The target is the UPF0250 protein COB33_01875 from a Thiotrichaceae bacterium.

Target sequence: MSGDKTETLLAFPCEFPIKAIGKQRDDLDAIVFSIVLKHVPGLSEGAVRSRPSSKGNYCSITVTFTAISQAQIEAIYHDFKDCEHITMTL

Starting binder, a nanobody numbered sequentially along its chain: EVQLQASGGGLVQAGGSLRLSCAASRSYSSYGKMGWYRQAPGKQRELVASITSFGFTDYPDSVKGRFAISRDNAENTVYLQMNSLKPEDTAVYYCNTILDDGEQFWGQGTQVTVSS

In silico complex, binder last:
């Protein structure tokens, strides 16, 4: 279908709610925030929401930011994959 | 509750192609990520392809360049195009979805058999 990129549903800039999921721990929101902040200067702590999974074994962290490119989002996904405390990304 | 219906498996000669489909009971706008896994007899289930609701994809090296995942939001369906098939691709293929709270749902498998 295409070269380096598969179909994307986004027109930039856009508000993007990136999600990271890991085992429940007190500081997962801080860990996720610090990763996203590296790629989104000026990110507010108010952009972060934390929610336990329905069974309580996992925690879902959503960070909503203005994304300016597909490459920015992919860089964040890459850093999430390298984080031992993050088991799934959305 | 999300229900997933996988189809499109079958018998194919090596070098051939197959296209798998997985229809979801709900719109993809409520799902975070969909994927395809496979399990050969005596082996562990392994990821084959995943695609987020925003279109970001991931593949293991074993299928990269041969398999392509795509989605059709109007049909609530995700597809796996499998090209240049090899006998080692023989497996039961399962689709899954991961919701925005981390819950996972699995479809029933579809058998893919690649003959030499």
């Amino acid at each position: 279908m295409s070269g380096d990129k598969t179909e994307t549903l986004l027109a930039f800039p856009c508000e993007f709610p990136i999600k990271a999921i890991g085992k429940q721990r007190d500081d997962l929101d801080a860990i996720v925030f610090s990763i996203v902040l590296k790629h989104v200067p000026g990110l507010s702590e108010g952009a972060v929401r934390s929610r336990p999974s329905s069974k309580g074994n996992y925690c879902s962290i959503t960070v909503t930011f203005t994304a300016i490119s597909q490459a920015q989002i992919e860089a964040i996904y890459h850093d999430f994959k390298d984080c031992e405390h993050i088991t799934m990304t959305l | 509750e999300v229900q997933l219906q996988a189809s499109g498996g079958g018998l194919v000669q090596a070098g051939g192609s197959l296209r798998l489909s997985c229809a979801a009971s709900r719109s993809y706008s409520s799902y975070g990520k969909m994927g395809w896994y496979r399990q050969a007899p005596g082996k562990q289930r392994e990821l084959v392809a995943s695609i987020t609701s925003f279109g970001f994809t991931d593949y293991p090296d074993s299928v990269k360049g041969r398999f392509a995942i795509s989605r059709d939001n109007a049909e609530n369906t995700v597809y796996l195009q499998m090209n240049s098939l090899k006998p080692e691709d023989t497996a039961v293929y399962y689709c899954n979805t991961i919701l925005d709270d981390g819950e996972q749902f699995w479809g029933q498998g579809t058998q893919v058999t690649v003959s030499s």

Every structure and binding outcome described here is a computed prediction, not a measurement.

## Variant 1: CDR2 and CDR3

The variant with proline in place of Thr52, methionine in place of Phe54, glycine in place of Leu99 and tyrosine in place of Asp100 shows poorer predicted binding. Originally, Phe54 rests against target Leu10, Phe16 and Pro17, while Asp100 meets target Lys19 and Ser60. The variant cannot be placed reliably, so the responsible replacement is unknown. The starting design remains the running best.

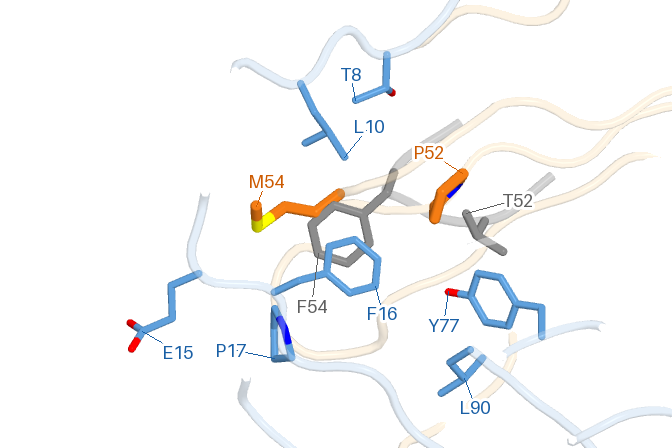
Methionine in place of Phe54 and proline in place of Thr52 near target Phe16, Pro17 and Tyr77, with old side chains gray, new ones orange and target residues blue. Throughout, dashed lines are the polar contacts of just the one model drawn; only those that persist from model to model count as bonds in the text.

## Variant 2: position 31

With glutamate in place of Tyr31, the complex shows essentially unchanged predicted binding. Neither side chain holds a lasting contact from this CDR1 position. Binder Thr52 gains contact with target Leu90, and Asp100 a salt bridge to target Arg51, without clear benefit. The replacement is not kept.

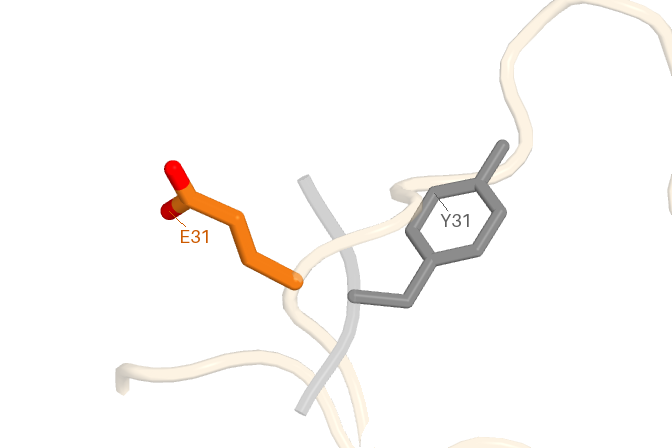
Glutamate in place of Tyr31, with no target residue close enough to draw.

## Variant 3: position 54

Carrying glycine in place of Phe54, the modelled complex appears more stable and becomes the running best. Glycine only grazes target Leu10, Phe16 and Pro17, where the ring used to sit, and the binder repositions. Its Thr52 reaches target Leu90 and its Asp100 pairs with target Lys19, while its Asp58 loses a salt bridge to target Lys81.

Removing a hydrophobic contact can therefore help. Perhaps the ring obstructs a better fit, or glycine lets CDR2 bend more favorably.

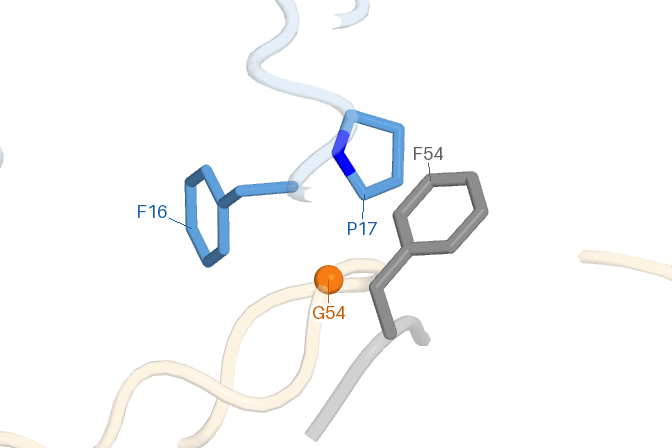
Glycine in place of Phe54 near target Phe16 and Pro17, with the old binder laid onto the new pose.

## Variant 4: CDR1 and CDR2

When aspartate in place of Ser30, aspartate in place of Met34, glycine in place of Ser53 and phenylalanine in place of Gly54 are introduced, predicted binding declines. No dependable pose emerges. Ser53 previously touches target Lys19, whereas Ser30 and Met34 lack regular partners. Restoring the ring at 54 may contribute, as may a charge at the usually inward-facing position 34. The running best stands.

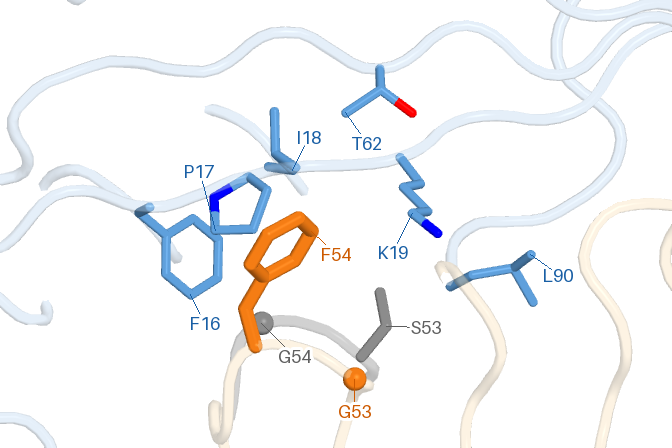
Phenylalanine in place of Gly54 and glycine in place of Ser53 near target Phe16, Pro17 and Lys19, laid onto the earlier pose.

## Variant 5: positions 33, 52, 56 and 98

For isoleucine in place of Lys33, asparagine in place of Thr52, tyrosine in place of Phe56 and leucine in place of Ile98, the computed verdict is a large loss, and the set is dropped.

In the running best, Lys33 hydrogen-bonds to the backbone of target Thr89, and Lys33, Thr52 and Ile98 surround target Leu90. Phe56 lies against target Leu10, Phe16 and the helix bearing Gln70, Ile73, Glu74 and Tyr77. Isoleucine cannot supply lysine's side-chain hydrogen bond, but with no trustworthy pose, the cause stays open.

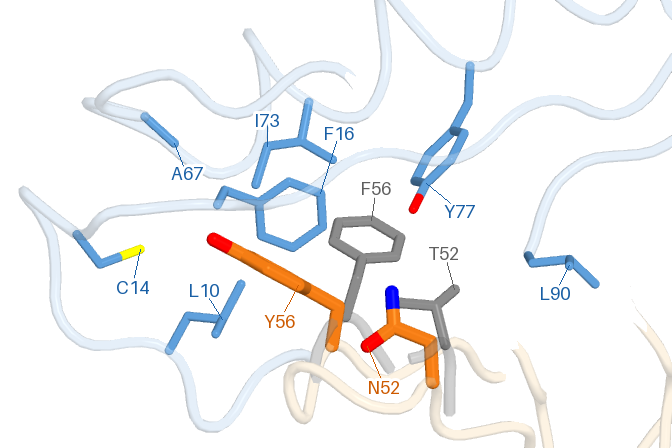
Tyrosine in place of Phe56 and asparagine in place of Thr52 near target Phe16, Ile73, Tyr77 and Leu90, laid onto the earlier pose.

## Variant 6: positions 54, 57, 59 and 99

The combination of methionine in place of Gly54, histidine in place of Thr57, glutamine in place of Tyr59 and methionine in place of Leu99 is predicted to be strongly destabilizing for binding, and is set aside. The original residues only brush the target, and the variant's placement is uncertain. Renewed bulk at 54 is a plausible but untested explanation.

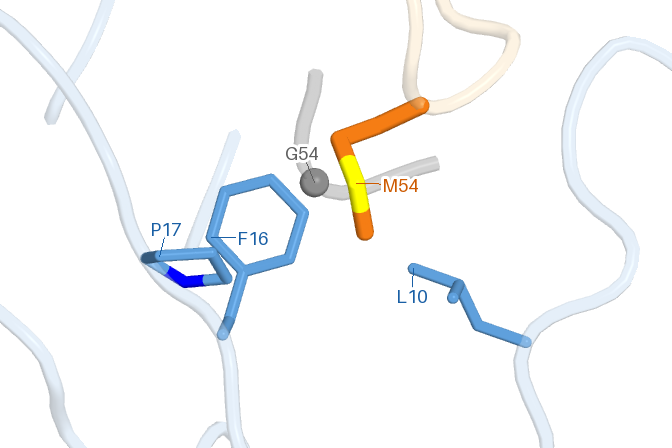
Methionine in place of Gly54 beside target Leu10, Phe16 and Pro17.

## Variant 7: positions 31, 34, 53 and 59

The variant with glutamate in place of Tyr31, glutamine in place of Met34, alanine in place of Ser53 and phenylalanine in place of Tyr59 shows better predicted binding and becomes the running best. The binder moves, and Glu31 forms a salt bridge with target Lys19 as Asp100 gives up its own. Ala53 retains contact with that lysine; Gln34 and Phe59 have no consistent partners.

Glu31 alone is neutral in variant 2, so any benefit from it probably depends on Gly54 or the accompanying replacements.

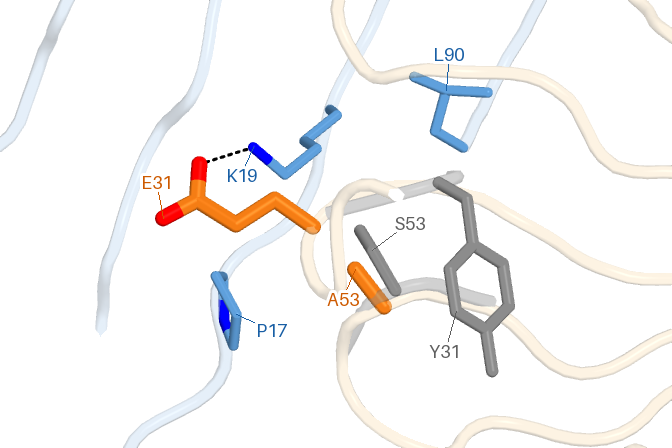
Alanine in place of Ser53 and glutamate in place of Tyr31 near target Pro17, Lys19 and Leu90.

## Variant 8: positions 31, 53, 54 and 59

With tyrosine in place of Glu31, serine in place of Ala53, phenylalanine in place of Gly54 and tyrosine in place of Phe59, the complex shows severely impaired predicted binding. The binder shifts as Phe54 regains its old contacts. Tyr31 touches target Pro17 and Lys19 but cannot form a salt bridge, Ser53 leaves that lysine, and binder Thr52 leaves target Leu90.

This discarded variant is the starting design plus Gln34, so Gln34 alone does not account for the progress.

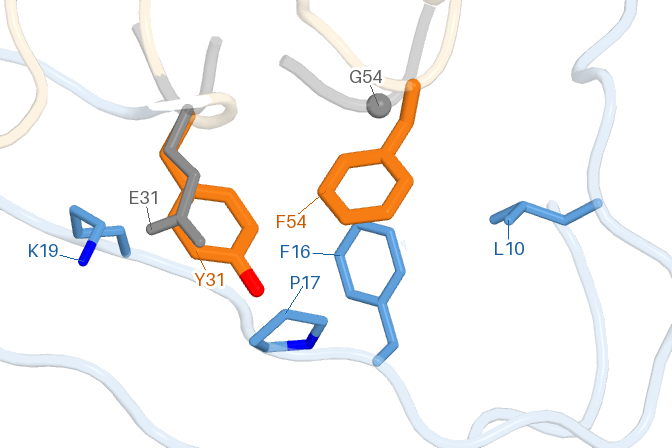
Phenylalanine in place of Gly54 and tyrosine in place of Glu31 near target Phe16, Pro17 and Lys19, with the old binder laid onto the new pose.

## Variant 9: positions 55, 56, 100 and 104

Carrying tyrosine in place of Gly55, histidine in place of Phe56, arginine in place of Asp100 and methionine in place of Gln104, the modelled complex appears far less stable than the running best, which stays. No credible pose is found. Histidine is more polar than the ring it replaces against the target helix, and arginine puts a positive charge where Asp100 pairs with target Arg51. Either could be costly.

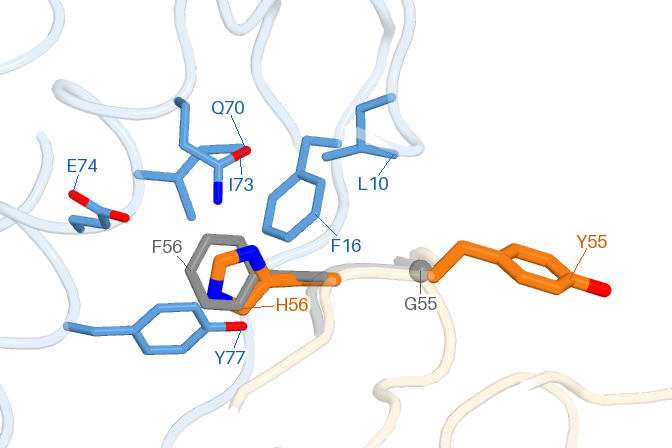
Histidine in place of Phe56 and tyrosine in place of Gly55 near target Phe16, Ile73 and Tyr77, laid onto the earlier pose.

## Variant 10: position 99

When aspartate in place of Leu99 is introduced, predicted binding improves, giving a new running best. Both residues touch the target only lightly, but their CDR3 neighbors gain partners. Asp100 adds a backbone hydrogen bond with target Arg51, while Asp101 forms a salt bridge to that arginine and a hydrogen bond to the backbone of target Ser54. Binder Glu31 sits less closely against target Lys19.

The effect seems indirect: aspartate may reshape the loop, or make it more attractive to this positively charged surface.

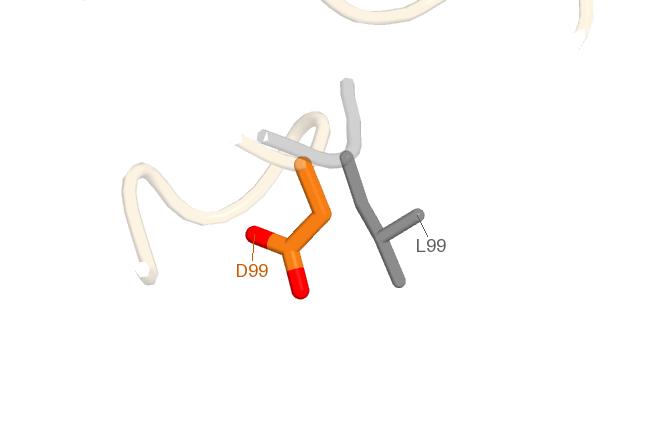
Aspartate in place of Leu99, with no target residue near enough to show.

## Variant 11: positions 52, 98, 100 and 102

For valine in place of Thr52, phenylalanine in place of Ile98, histidine in place of Asp100 and methionine in place of Gly102, the computed verdict is a large loss. Val52 lacks threonine's hydrogen bond to target Tyr77, and Phe98 keeps target Met88 but loses Leu90. His100 still meets target Arg51, yet the salt bridges to it and Lys19 disappear, as does the hydrogen bond from binder Lys33.

Met102 newly reaches target Ile21, Tyr58, Thr87 and Met88, evidently without offsetting these losses. Nothing is kept.

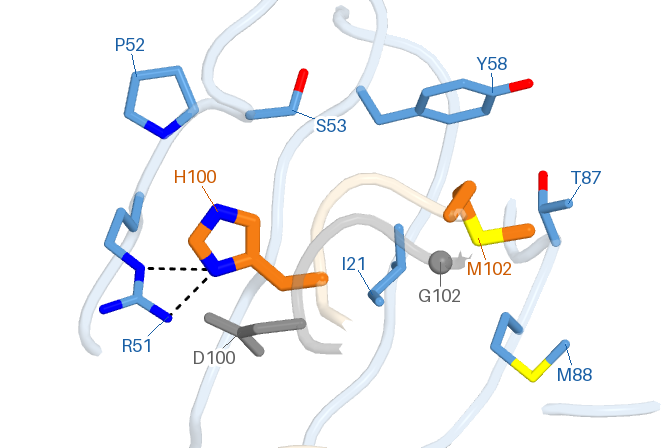
Histidine in place of Asp100 and methionine in place of Gly102 near target Ile21, Arg51, Tyr58 and Met88.

## Variant 12: positions 28, 29, 100 and 102

The combination of isoleucine in place of Tyr28, alanine in place of Ser29, glutamate in place of Asp100 and isoleucine in place of Gly102 is predicted to be stabilizing for binding, and becomes the running best.

Glu100 preserves the salt bridges to target Lys19 and Arg51, while its longer side chain also lies against target Ile21, Ser60 and Leu90. Ile102 covers target Ile21, Tyr58, Thr87 and Met88, a patch glycine hardly reaches. Binder Asp101 exchanges its salt bridge for hydrogen bonds to target Ser53 and the Lys55 backbone. Positions 28 and 29 stay out of contact, so the CDR3 pair is the likelier cause, although neither is tested alone.

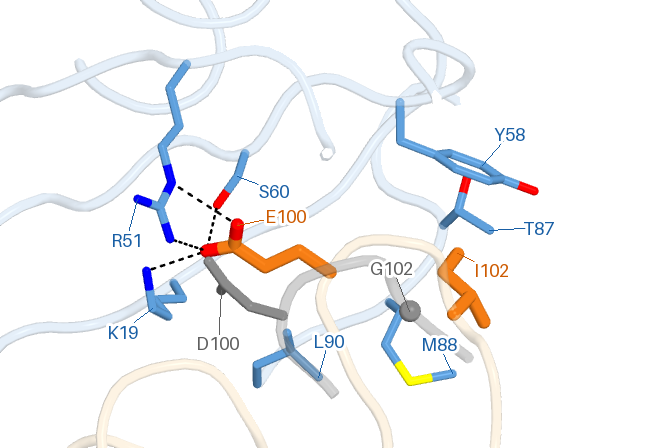
Glutamate in place of Asp100 and isoleucine in place of Gly102 near target Lys19, Arg51, Tyr58 and Met88.

## Variant 13: positions 30, 56, 100 and 102

The variant with aspartate in place of Ser30, isoleucine in place of Phe56, arginine in place of Glu100 and threonine in place of Ile102 shows much poorer predicted binding and is dropped. Its position on the target is unresolved. Plausible costs include removing the ring from the helix, facing target Lys19 and Arg51 with a like charge, and shrinking the nonpolar surface at 102.

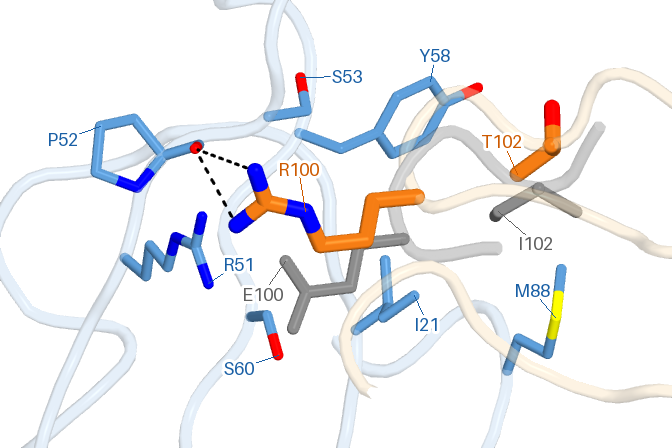
Arginine in place of Glu100 and threonine in place of Ile102 near target Ile21, Arg51, Tyr58 and Met88.

## Variant 14: position 33

With aspartate in place of Lys33, the complex shows severely impaired predicted binding, so lysine stays. Aspartate still touches target Leu90, but the hydrogen bond to the Thr89 backbone vanishes. Binder Ile98 and Glu100 also lose target Leu90, and a new backbone hydrogen bond between binder Ser30 and target Lys19 does not compensate.

Lysine can donate a hydrogen bond to a backbone carbonyl, whereas the shorter, negatively charged aspartate cannot. This single replacement suggests that Lys33 anchors the surrounding interface.

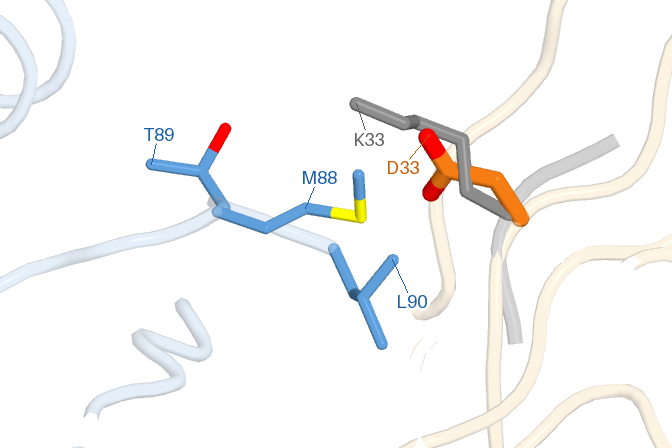
Aspartate in place of Lys33 beside target Met88, Thr89 and Leu90.

## Variant 15: positions 30, 56, 102 and 103

Carrying glycine in place of Ser30, serine in place of Phe56, arginine in place of Ile102 and lysine in place of Glu103, the modelled complex appears far less stable than the running best and is not kept. Without a reliable pose, the explanation rests on chemistry. Serine and arginine probably suit the largely nonpolar sites poorly, and Lys103 reverses the charge that pairs with target Lys55.

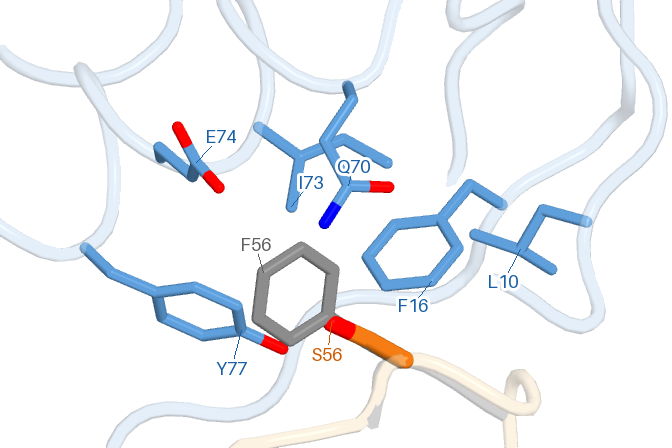
Serine in place of Phe56 near target Phe16, Ile73 and Tyr77, laid onto the earlier pose.

## Variant 16: position 53

When tryptophan in place of Ala53 is introduced, predicted binding declines, and alanine stays. Tryptophan keeps target Lys19 and adds Pro17, Thr62 and Leu90, but binder Thr57 and Phe59 lose their hold on target Glu7. The large ring may disturb the seating of CDR2, so its wider contact need not mean a better fit.

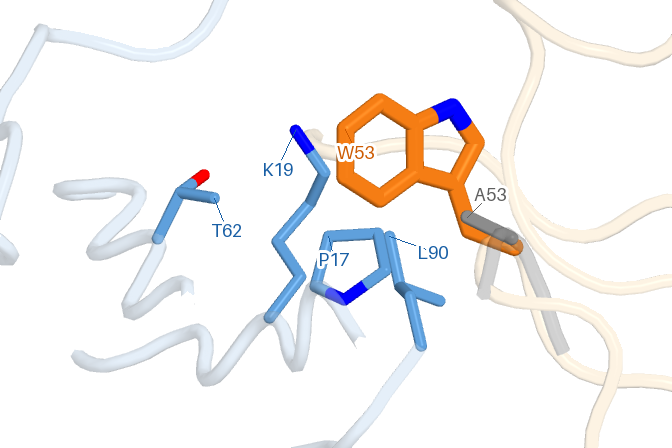
Tryptophan in place of Ala53 among target Pro17, Lys19, Thr62 and Leu90.

## Variant 17: positions 59, 99, 101 and 102

For leucine in place of Phe59, glycine in place of Asp99, arginine in place of Asp101 and leucine in place of Ile102, the computed verdict is a large loss, leaving the running best unchanged. Arg101 loses aspartate's hydrogen bonds to the target's Ser53–Lys55 loop and sits near target Arg51, where repulsion is likely. Leu59 loses target Glu7, and Leu102 loses target Thr87 and Met88.

The binder also moves. Its Gly54 gains backbone hydrogen bonds to the target helix, but its Phe56 leaves target Phe16, Gln70 and Ile73.

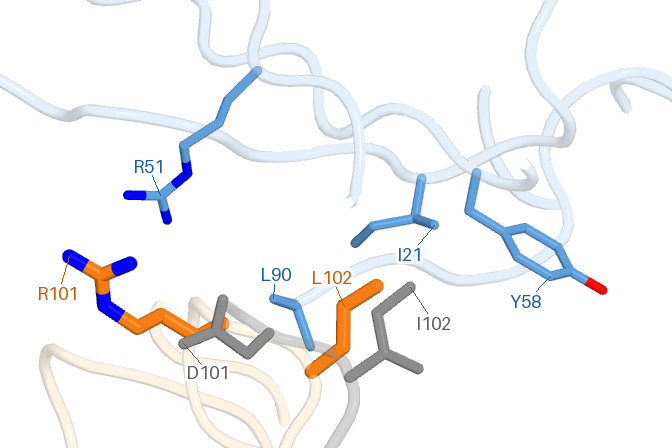
Arginine in place of Asp101 and leucine in place of Ile102 near target Ile21, Arg51 and Tyr58, with the old binder laid onto the new pose.

## Variant 18: position 53

Threonine in place of Ala53 is predicted to be roughly neutral for binding and is not adopted. It keeps target Lys19 and adds contact with target Leu90, including a hydrogen bond to its backbone. Binder Thr57, Phe59 and Lys64 meanwhile release target Glu7, so gains and losses may cancel. Tryptophan also loses Glu7 contacts, so that loss alone cannot explain its poorer outcome.

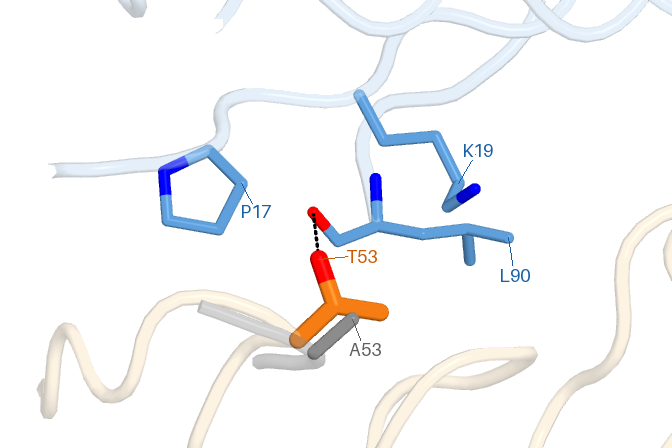
Threonine in place of Ala53 near target Pro17, Lys19 and Leu90.

## The overall best design

Variant 12 is the overall best, with a confidently modelled interface and far better predicted binding than the start. It carries the replacements from variants 3, 7, 10 and 12.

Final sequence: EVQLQASGGGLVQAGGSLRLSCAASRSIASEGKQGWYRQAPGKQRELVASITAGGFTDFPDSVKGRFAISRDNAENTVYLQMNSLKPEDTAVYYCNTIDEDIEQFWGQGTQVTVSS

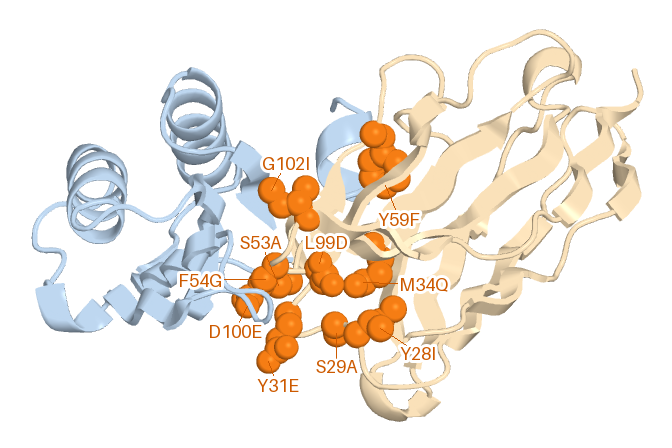
The final complex, with the target pale blue, the binder pale orange and side chains that differ from the start as orange spheres.

## What the target wants

The predictions favor an acidic binder surface facing the target's positive charges. Binder Glu100 pairs with target Lys19 and Arg51, Glu31 now with Arg51, and Glu103 with Lys55, while Asp101 hydrogen-bonds to the Ser53–Lys55 loop. Asp99 appears to help indirectly. Lys33 is the important positive exception, bonding to the backbone of target Thr89.

They also favor nonpolar side chains at particular sites: binder Phe56 against target Phe16 and the helix, Ile98 against target Met88 and Leu90, and Ile102 against target Ile21, Tyr58, Thr87 and Met88. Binder position 54 does best as glycine, and 53 as a small residue such as alanine or threonine.

Single replacements argue against aspartate at 33, tryptophan at 53 and phenylalanine at 54. Positive charges at binder positions 100 to 103 and replacements of Phe56 also look unfavorable, although that evidence comes only from combined replacements.